# Antibody replacements against a YcgL domain-containing protein

The target is YcgL domain-containing protein H4J39_18090, from Gammaproteobacteria.

Target sequence: MLCTIYKSTKKAQTYLFVKHRNDFSAVPAPLMLIFGTPSLVTVMSLANKKKLALADIEKVKANLNEQGFYLQLPPPVENLLDQHKEEMKLKNNKED

Starting antibody Fv, numbered sequentially along each chain: VH: QVQLQESGPGLVKPSQTLSLTCSFSGFSLTTPYIGVGWIRQPSGKGLEWLAYILSSGTERYNPSLKSRLTISKDTSKNQVSLKITSVTAADTAVYFCARGRHKHADYWGQGTLVTVSS VL: DIQMTQSTSSLSASVGDRVTITCRASQRVGVNLAWYQQKPGKAVKLLIYYAILLHSGVPSRFSGSGSGTDYTLTISSLQQEDFATYFCQQSLLTPWTFGQGTKLEIK

A model of the two together, with the target as the first chain:
């Protein structure tokens, strides 16, 4: 399975995967307005890939097959804060 | 105008197979990325997604019920069917069919009550 | 499975009120969230899809928002026909799961 990956010009670290270059017909029109003008990143084959740097490949395949696109959002900015909170829990448990 | 209507037996005895049919109009299962799914609601409880079938023929099942469920379509009749084997009282619910697009149900039937009782 | 929690089972409000209904996912679902309206004896209606997009024919007083695991449905000025049960649904992973519902009642 081939897919084409686009980057949003309006939303940072936001990517749109479609089956065919320049074919956004499966994407809801209001979503394309929010996404902005797509900027081509690459064309790739998903057939031999077990993982992608930015996405779970099985999620990508399923979405492309079932709805004709996949939208990837950036990870949350507060991931480091969540990690710190978990570390504080560990320290408290050890002191007991 | 998109319309869906469920039909079913009303009353089913335990251990039997429940068969449901969704008849729809205003769309066809020839359109890419469109599908029909089944959702149920036991009395006083929340909604539980059961299965869907896409125009492509792709089938997805709730894993907790997977061995008991069979979904099928008849594109020429504008019908989708669901079978649930080995029913128990826990399968008593209102059953809805709904059209799926973009991974959500945009049009629903009014539902049909199925009671499992000896 | 992804659990969807609507901690408020019932709300009382008056016509003209601004109403907010909340939904929490047990893990991040991104934009893969929808809101539905259910009235007795009537077909369930889709209100919001992709967390924020208004479904065709739905009045503009309805809006969706959310980030991370927390999502809200807002009705900016409640109308008589808006008294119903509202539920959220995640569509990131099968099984697609629903919140338990929030019943909106006349005060």
């Amino acid at each position: 399975m081939l897919c084409t990956i686009y980057k949003s010009t309006k939303k940072a670290q936001t990517y749109l995967f479609v089956k065919h270059r320049n074919d956004f017909s499966a994407v809801p029109a209001p979503l394309m307005l929010i996404f902005g003008t797509p900027s081509l990143v690459t064309v790739m084959s998903l057939a031999n890939k077990k993982k992608l740097a930015l996405a779970d490949i099985e999620k990508v395949k399923a979405n492309l097959n079932e709805q004709g696109f996949y939208l990837q959002l950036p990870p949350p900015v507060e991931n480091l804060l969540d990690q710190h909170k978990e570390e504080m829990k560990l320290k408290n448990n050890k002191e007991d | 105008q998109v319309q869906l209507q469920e039909s079913g037996p009303g009353l089913v005895k335990p251990s039997q197979t429940l068969s449901l049919t969704c008849s729809f109009s205003g769309f066809s299962l020839t359109t890419p990325y469109i599908g029909v799914g089944w959702i149920r609601q036991p009395s006083g409880k929340g909604l539980e997604w059961l299965a869907y079938i896409l125009s492509s023929g792709t089938e997805r099942y709730n894993p907790s019920l997977k061995s008991r469920l069979t979904i099928s379509k008849d594109t020429s009749k504008n019908q989708v069917s669901l079978k649930i084997t080995s029913v128990t009282a826990a399968d008593t619910a209102v059953y809805f069919c709904a059209r799926g697009r973009h991974k959500h149900a945009d049009y629903w039937g009014q539902g049909t009550l199925v009671t499992v009782s000896s | 499975d992804i659990q969807m929690t609507q901690s408020t089972s019932s709300l009382s409000a008056s016509v003209g009120d601004r109403v907010t209904i909340t939904c929490r996912a047990s893990q991040r679902v991104g934009v893969n969230l929808a809101w539905y309206q259910q009235k007795p004896g009537k077909a369930v209606k889709l209100l919001i899809y992709y967390a924020i997009l208004l479904h065709s024919g739905v009045p503009s007083r309805f809006s969706g928002s959310g980030s991370g695991t927390d999502y809200t449905l807002t009705i900016s000025s409640l109308q008589q026909e808006d008294f119903a049960t509202y539920f959220c649904q995640q569509s990131l992973l099968t099984p697609w799961t629903f919140g338990q519902g929030t019943k909106l009642e006349i005060k």

All structures and binding outcomes here are computed predictions rather than measurements.

## 1. Heavy-chain p.Lys103Arg

Heavy-chain Lys103 hydrogen-bonds to target Asn63 and rests against Gln67. What happens with arginine in its place?

Predicted binding is about the same, so the starting design remains the incumbent, the best so far. Arginine stays against target Gln67 and trades the hydrogen bond for a salt bridge to Glu66, perhaps an even exchange.

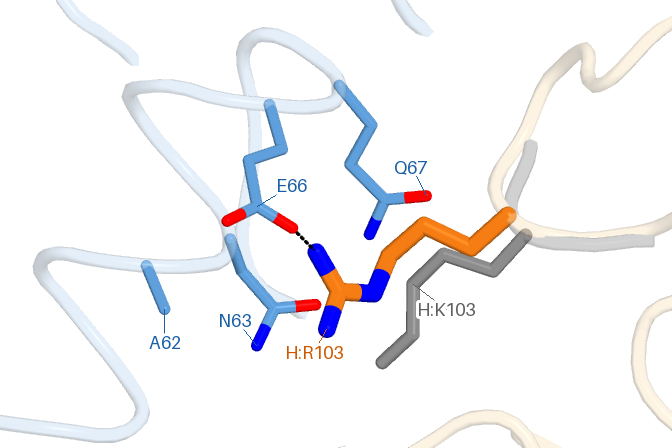
Heavy-chain p.Lys103Arg, with the old side chain gray, the new one orange, and target Asn63, Glu66 and Gln67 blue. Only one of the repeated predictions is pictured each time, with dashes for its possible hydrogen bonds; the description keeps to bonds found in a majority of the models.

## 2. Light-chain p.Arg28Leu

Light-chain Arg28 only grazes target Pro76. How does nonpolar leucine compare?

The mutant is level by the score and is set aside. Leucine lies against target Pro76, but this contact seems to be worth little.

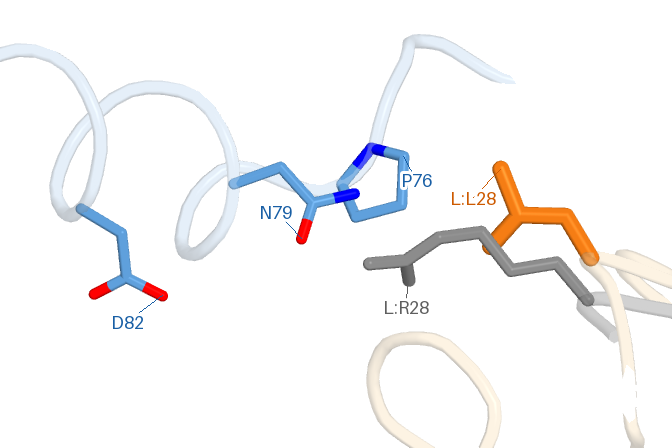
Light-chain p.Arg28Leu with target Pro76, Asn79 and Asp82.

## 3. Heavy-chain p.Tyr33Asp and p.Lys103His

Heavy-chain Tyr33 hydrogen-bonds to target Lys19 and covers Ala26 and Asn65 through Gly68, while heavy-chain Lys103 meets target Asn63 and Gln67. What if they become aspartate and histidine?

The predicted loss is large, and the incumbent stays. The antibody cannot be placed reliably, so its new contacts are unknown. Swapping a broad ring for a negative charge near target Glu66 is a plausible cause, though either replacement could contribute.

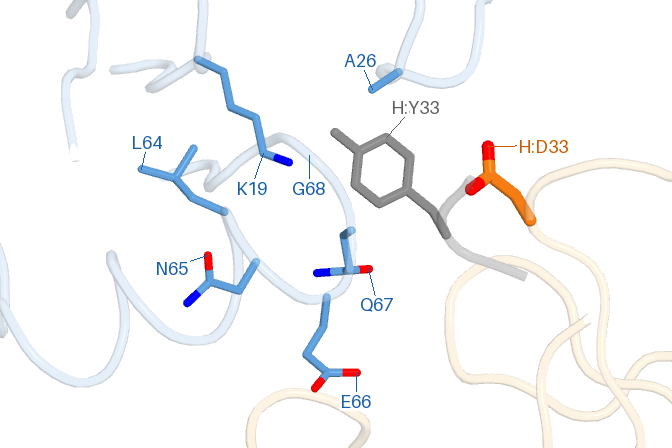
Heavy-chain p.Tyr33Asp with target Lys19, Ala26 and Leu64 through Gly68.

## 4. Heavy-chain p.Leu54Gly and light-chain p.Tyr49Lys

Heavy-chain Leu54 leans on target Glu66, and light-chain Tyr49, a framework residue, on target Pro28. How do glycine and lysine fare there?

This mutant is predicted to bind far worse and is dropped. Its position on the target is uncertain. Glycine removes a packing side chain and lysine puts a charge where a ring met proline, so both may hurt, but their effects cannot be separated.

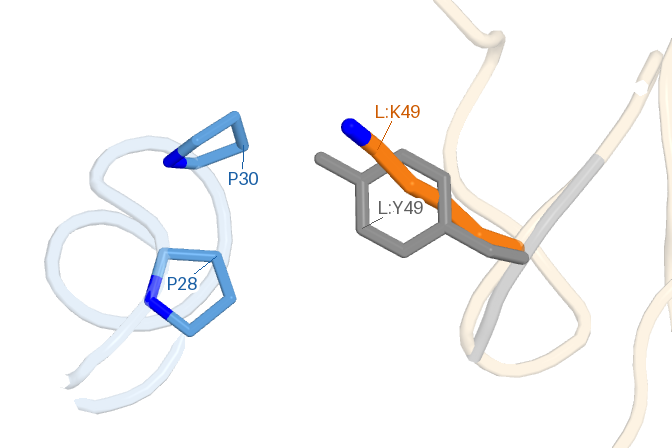
Light-chain p.Tyr49Lys, laid onto the incumbent's pose, with target Pro28 and Pro30.

## 5. Light-chain p.Arg28Lys

Does it matter whether light-chain Arg28, at the edge of target Pro76, becomes lysine and keeps its charge?

The prediction hardly moves, and the incumbent stands. Lysine settles against target Pro76, and light-chain Val31 against target Leu73, so added contacts need not bring a predicted gain.

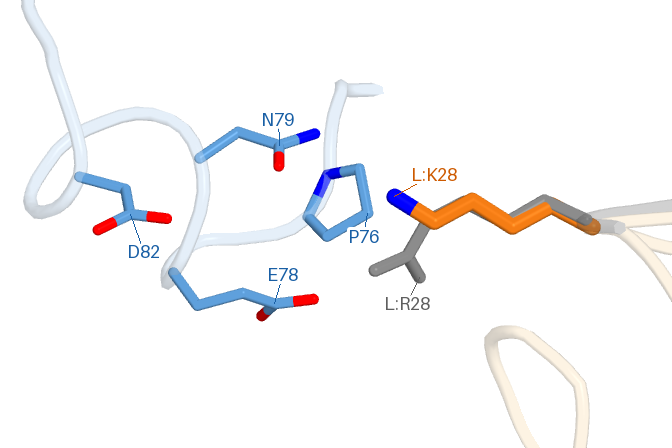
Light-chain p.Arg28Lys with target Pro76, Glu78, Asn79 and Asp82.

## 6. Light-chain p.Tyr49Met and p.Leu92Glu

Light-chain Tyr49 sits against target Pro28, while light-chain Leu92 just brushes target Lys59. What do methionine and glutamate do together?

The pair is computed to be roughly neutral, and neither is kept. Glutamate forms a salt bridge with target Lys59, but methionine scarcely reaches Pro28. The pose shifts, bringing light-chain Val31 and Leu53 against target Leu73 and Ile34, respectively. A gain and a loss may be cancelling.

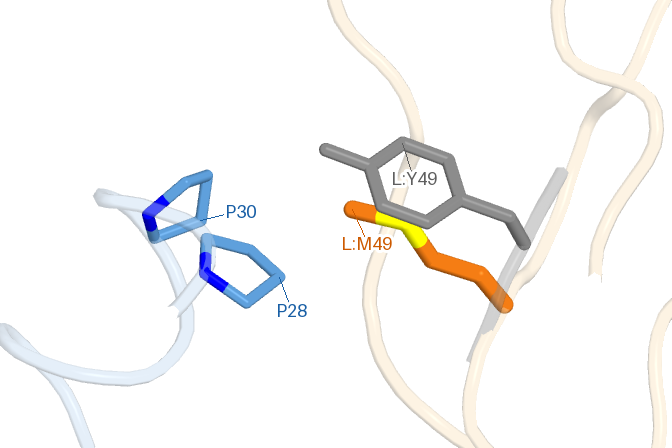
Light-chain p.Tyr49Met with target Pro28 and Pro30.

## 7. Light-chain p.Val31Met

Light-chain Val31, in CDR-L1, makes only faint contact with target Leu73. What comes of the longer methionine?

It brings a predicted gain, and the mutant becomes the incumbent. Methionine nestles against target Leu73, and in a shifted pose light-chain Ile52 meets target Ile34. Fuller contact between nonpolar surfaces is the likely reason.

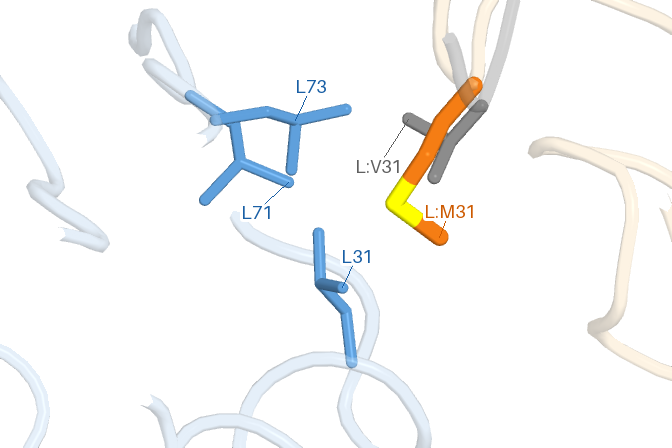
Light-chain p.Val31Met with target Leu31, Leu71 and Leu73.

## 8. Light-chain p.Leu92Glu

In this incumbent, light-chain Leu92 of CDR-L3 has no consistent target contact. What does glutamate do on its own?

The replacement is computed to be favorable and is carried forward. Glutamate pairs with target Lys59, and this salt bridge probably makes an idle position useful.

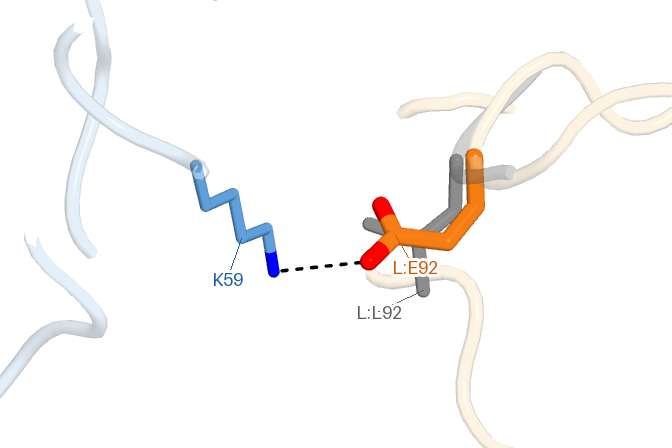
Light-chain p.Leu92Glu with target Lys59.

## 9. Light-chain p.Tyr49Met

Light-chain Tyr49 still rests on target Pro28. What if methionine there is the only replacement?

The mutant is predicted to bind worse, so tyrosine stays. Methionine only skims target Pro28, suggesting that a flat aromatic ring suits proline better than a flexible chain does. This supports the idea that opposing effects cancel in mutant 6.

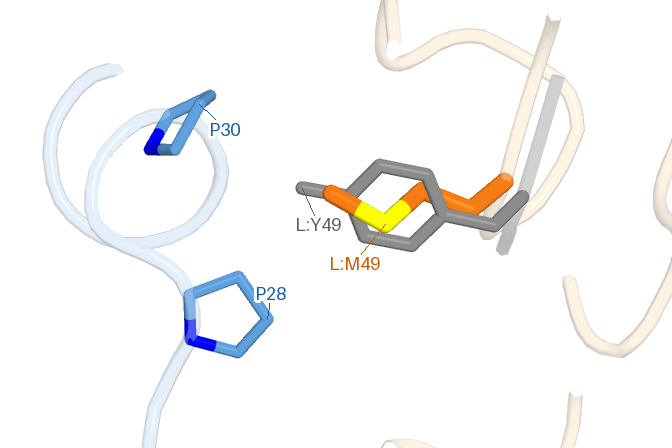
Light-chain p.Tyr49Met beside target Pro28 and Pro30.

## 10. Light-chain p.Met31Ile and p.Ile52Gln

Light-chain Met31 contacts target Leu73, and light-chain Ile52 contacts target Ile34. How do branched isoleucine and polar glutamine compare?

Predicted binding is essentially unchanged, and the incumbent holds. Isoleucine reaches both target Leu71 and Leu73, and glutamine stays against Ile34. Elsewhere, heavy-chain His102 loses its hydrogen bond to the backbone of target Ala26. What each replacement contributes is unclear.

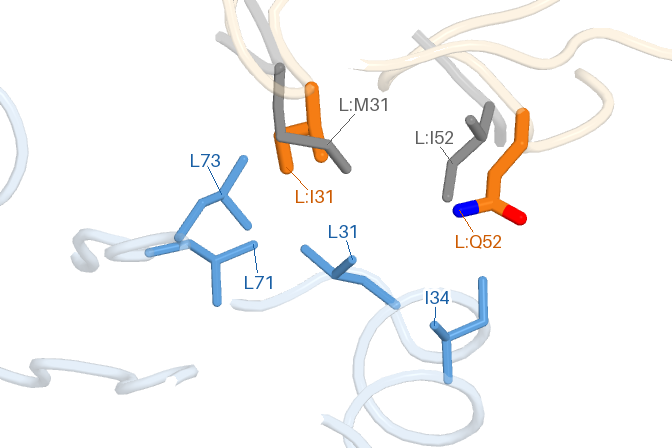
Light-chain p.Met31Ile and p.Ile52Gln with target Leu31, Ile34, Leu71 and Leu73.

## 11. Heavy-chain p.His104Ala and light-chain p.Ile52Gln

Heavy-chain His104 makes no lasting target contact, whereas light-chain Ile52 lies against target Ile34. What follows when they become alanine and glutamine?

This mutant is superior by the score, and both replacements enter the incumbent. Alanine finds no regular partner either, glutamine only brushes target Ile34, and heavy-chain His102 again loses its bond to target Ala26. The contacts do not explain the predicted gain, and neither replacement can be credited alone.

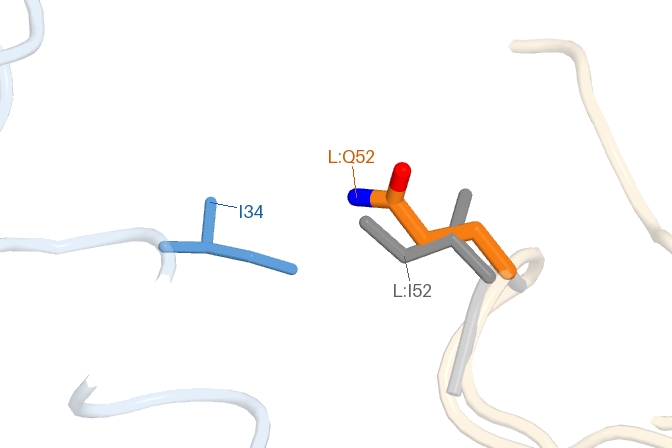
Light-chain p.Ile52Gln with target Ile34.

## 12. Light-chain p.Tyr50His

Light-chain Tyr50 presses against target Pro28 and Phe69 and hydrogen-bonds to Gln67. What does histidine's smaller ring do?

There is no clear predicted change, so tyrosine is retained. Histidine gives up those contacts and meets target Leu31 instead, which suggests some latitude in how a ring sits here.

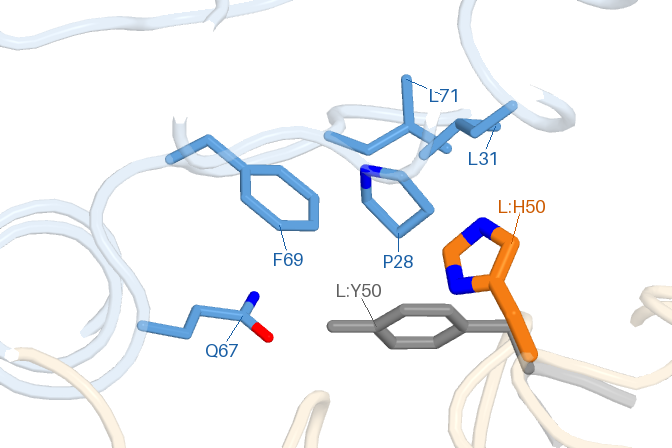
Light-chain p.Tyr50His with target Pro28, Leu31, Gln67 and Phe69.

## 13. Heavy-chain p.Tyr33Gly

Heavy-chain Tyr33, in CDR-H1, still bonds to target Lys19 and spans Ala26 and Asn65 through Gly68. What is the effect of glycine?

A large predicted loss follows, and the mutant is discarded. Only a glancing contact with target Glu66 remains. The ring's breadth and its hydrogen bond probably anchor the interface, which also fits mutant 3.

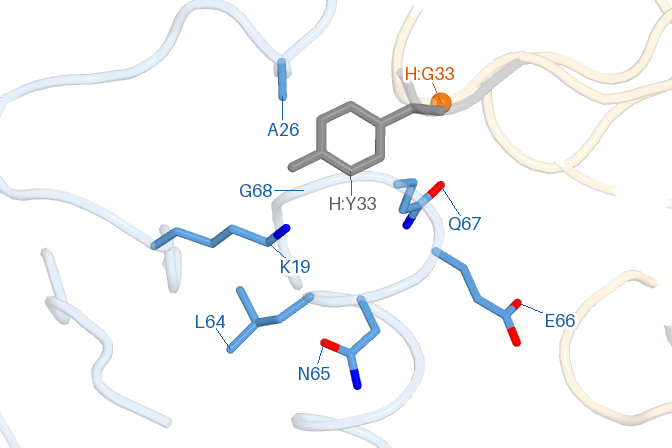
Heavy-chain p.Tyr33Gly with target Lys19, Ala26 and Leu64 through Gly68.

## 14. Heavy-chain p.Lys103Gly

Heavy-chain Lys103 extends from CDR-H3 to target Asn63 and Gln67. How does glycine fare here?

It is computed to be unfavorable, and lysine stays. The bond to target Asn63 disappears and little contact with Gln67 survives, although light-chain Tyr50 picks up target Leu31. Since arginine is tolerated, a long, positive side chain seems to matter. Glycine may also loosen the loop.

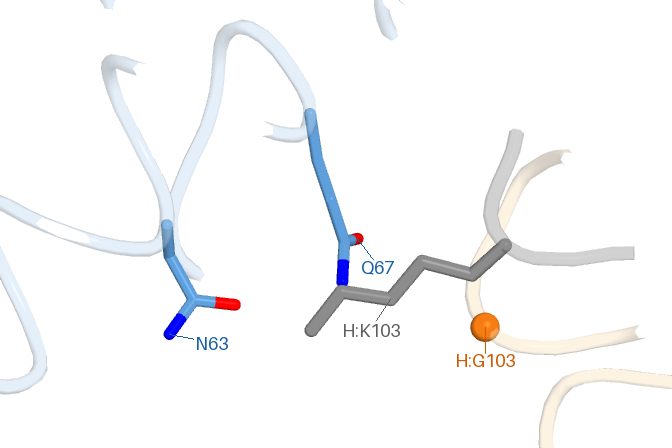
Heavy-chain p.Lys103Gly with target Asn63 and Gln67.

## 15. Light-chain p.Met31Ile

Light-chain Met31 remains against target Leu73. What does isoleucine alone do in the present incumbent?

The mutant is predicted to bind better and takes over as incumbent. Isoleucine rests on target Leu71 instead, and light-chain Leu53 gains contact with target Pro28. A stiffer, branched side chain may fit these leucines more snugly. The same replacement is part of neutral mutant 10, so its benefit may depend on the accompanying residues.

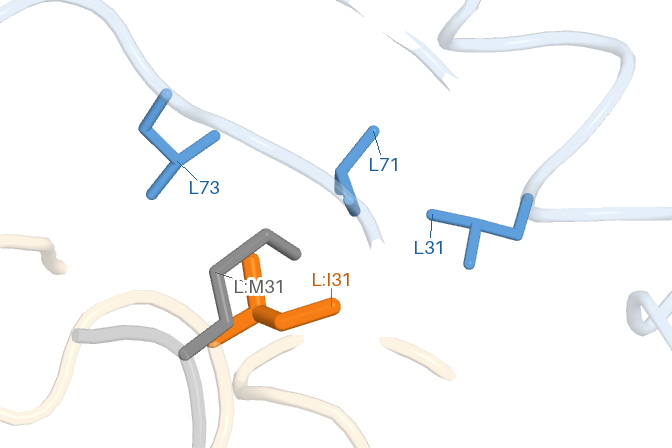
Light-chain p.Met31Ile with target Leu31, Leu71 and Leu73.

## 16. Light-chain p.Arg28Val

Light-chain Arg28 now lies along target Pro76. What happens with the short valine?

The score is about even, and arginine remains. Valine leaves target Pro76 and only grazes Asn79. As with leucine and lysine, this position appears to contribute little.

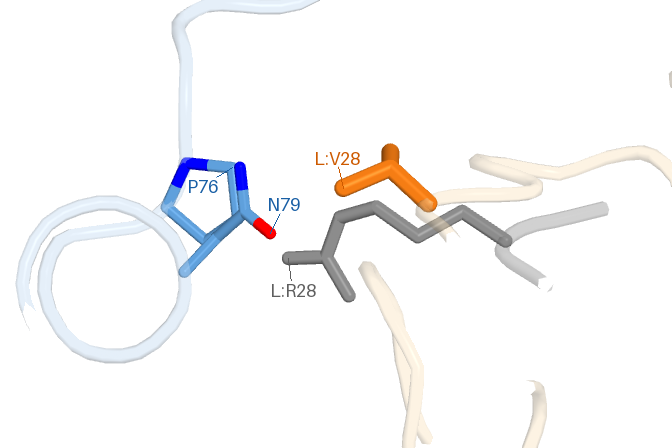
Light-chain p.Arg28Val with target Pro76 and Asn79.

## The best design and what this target wants

Mutant 15 is the overall best and is predicted to bind far better than the starting design. Relative to the start, it carries heavy-chain p.His104Ala and light-chain p.Val31Ile, p.Ile52Gln and p.Leu92Glu.

Final sequence: VH: QVQLQESGPGLVKPSQTLSLTCSFSGFSLTTPYIGVGWIRQPSGKGLEWLAYILSSGTERYNPSLKSRLTISKDTSKNQVSLKITSVTAADTAVYFCARGRHKAADYWGQGTLVTVSS VL: DIQMTQSTSSLSASVGDRVTITCRASQRVGINLAWYQQKPGKAVKLLIYYAQLLHSGVPSRFSGSGSGTDYTLTISSLQQEDFATYFCQQSELTPWTFGQGTKLEIK

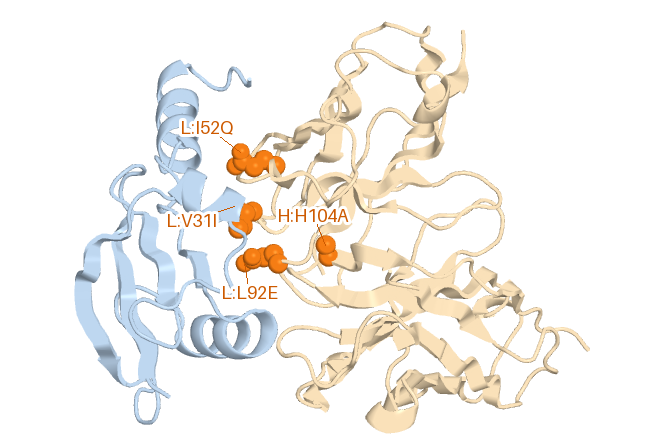
The final complex, with the target pale blue, the antibody pale orange, and side chains that differ from the start as orange spheres.

On the target's polar patch, the predictions favor a broad, hydrogen-bonding aromatic, heavy-chain Tyr33, against target Lys19 and Asn65 through Gly68. They also favor a long, positive side chain at heavy-chain 103, beside target Asn63 and Gln67. Heavy-chain Tyr52, Leu54 and Arg60 meet target Glu66 with a hydrogen bond, packing and a salt bridge, respectively, though none is tested alone.

From the light chain, the predictions favor an aromatic ring at 49 against target Pro28, an acid at 92 opposite target Lys59, and a nonpolar residue larger than valine at 31, preferably isoleucine, near target Leu71 and Leu73. Light-chain Leu53, never varied, covers target Pro28, Pro30 and Leu31. Light-chain 50 accepts tyrosine or histidine, and light-chain 28 tolerates every residue tried. Heavy-chain Ala104 and light-chain Gln52 are supported only as a pair.

The predictions argue against glycine at heavy-chain 33 or 103 and methionine at light-chain 49. They also strongly disfavor heavy-chain Asp33 combined with His103, and heavy-chain Gly54 combined with light-chain Lys49.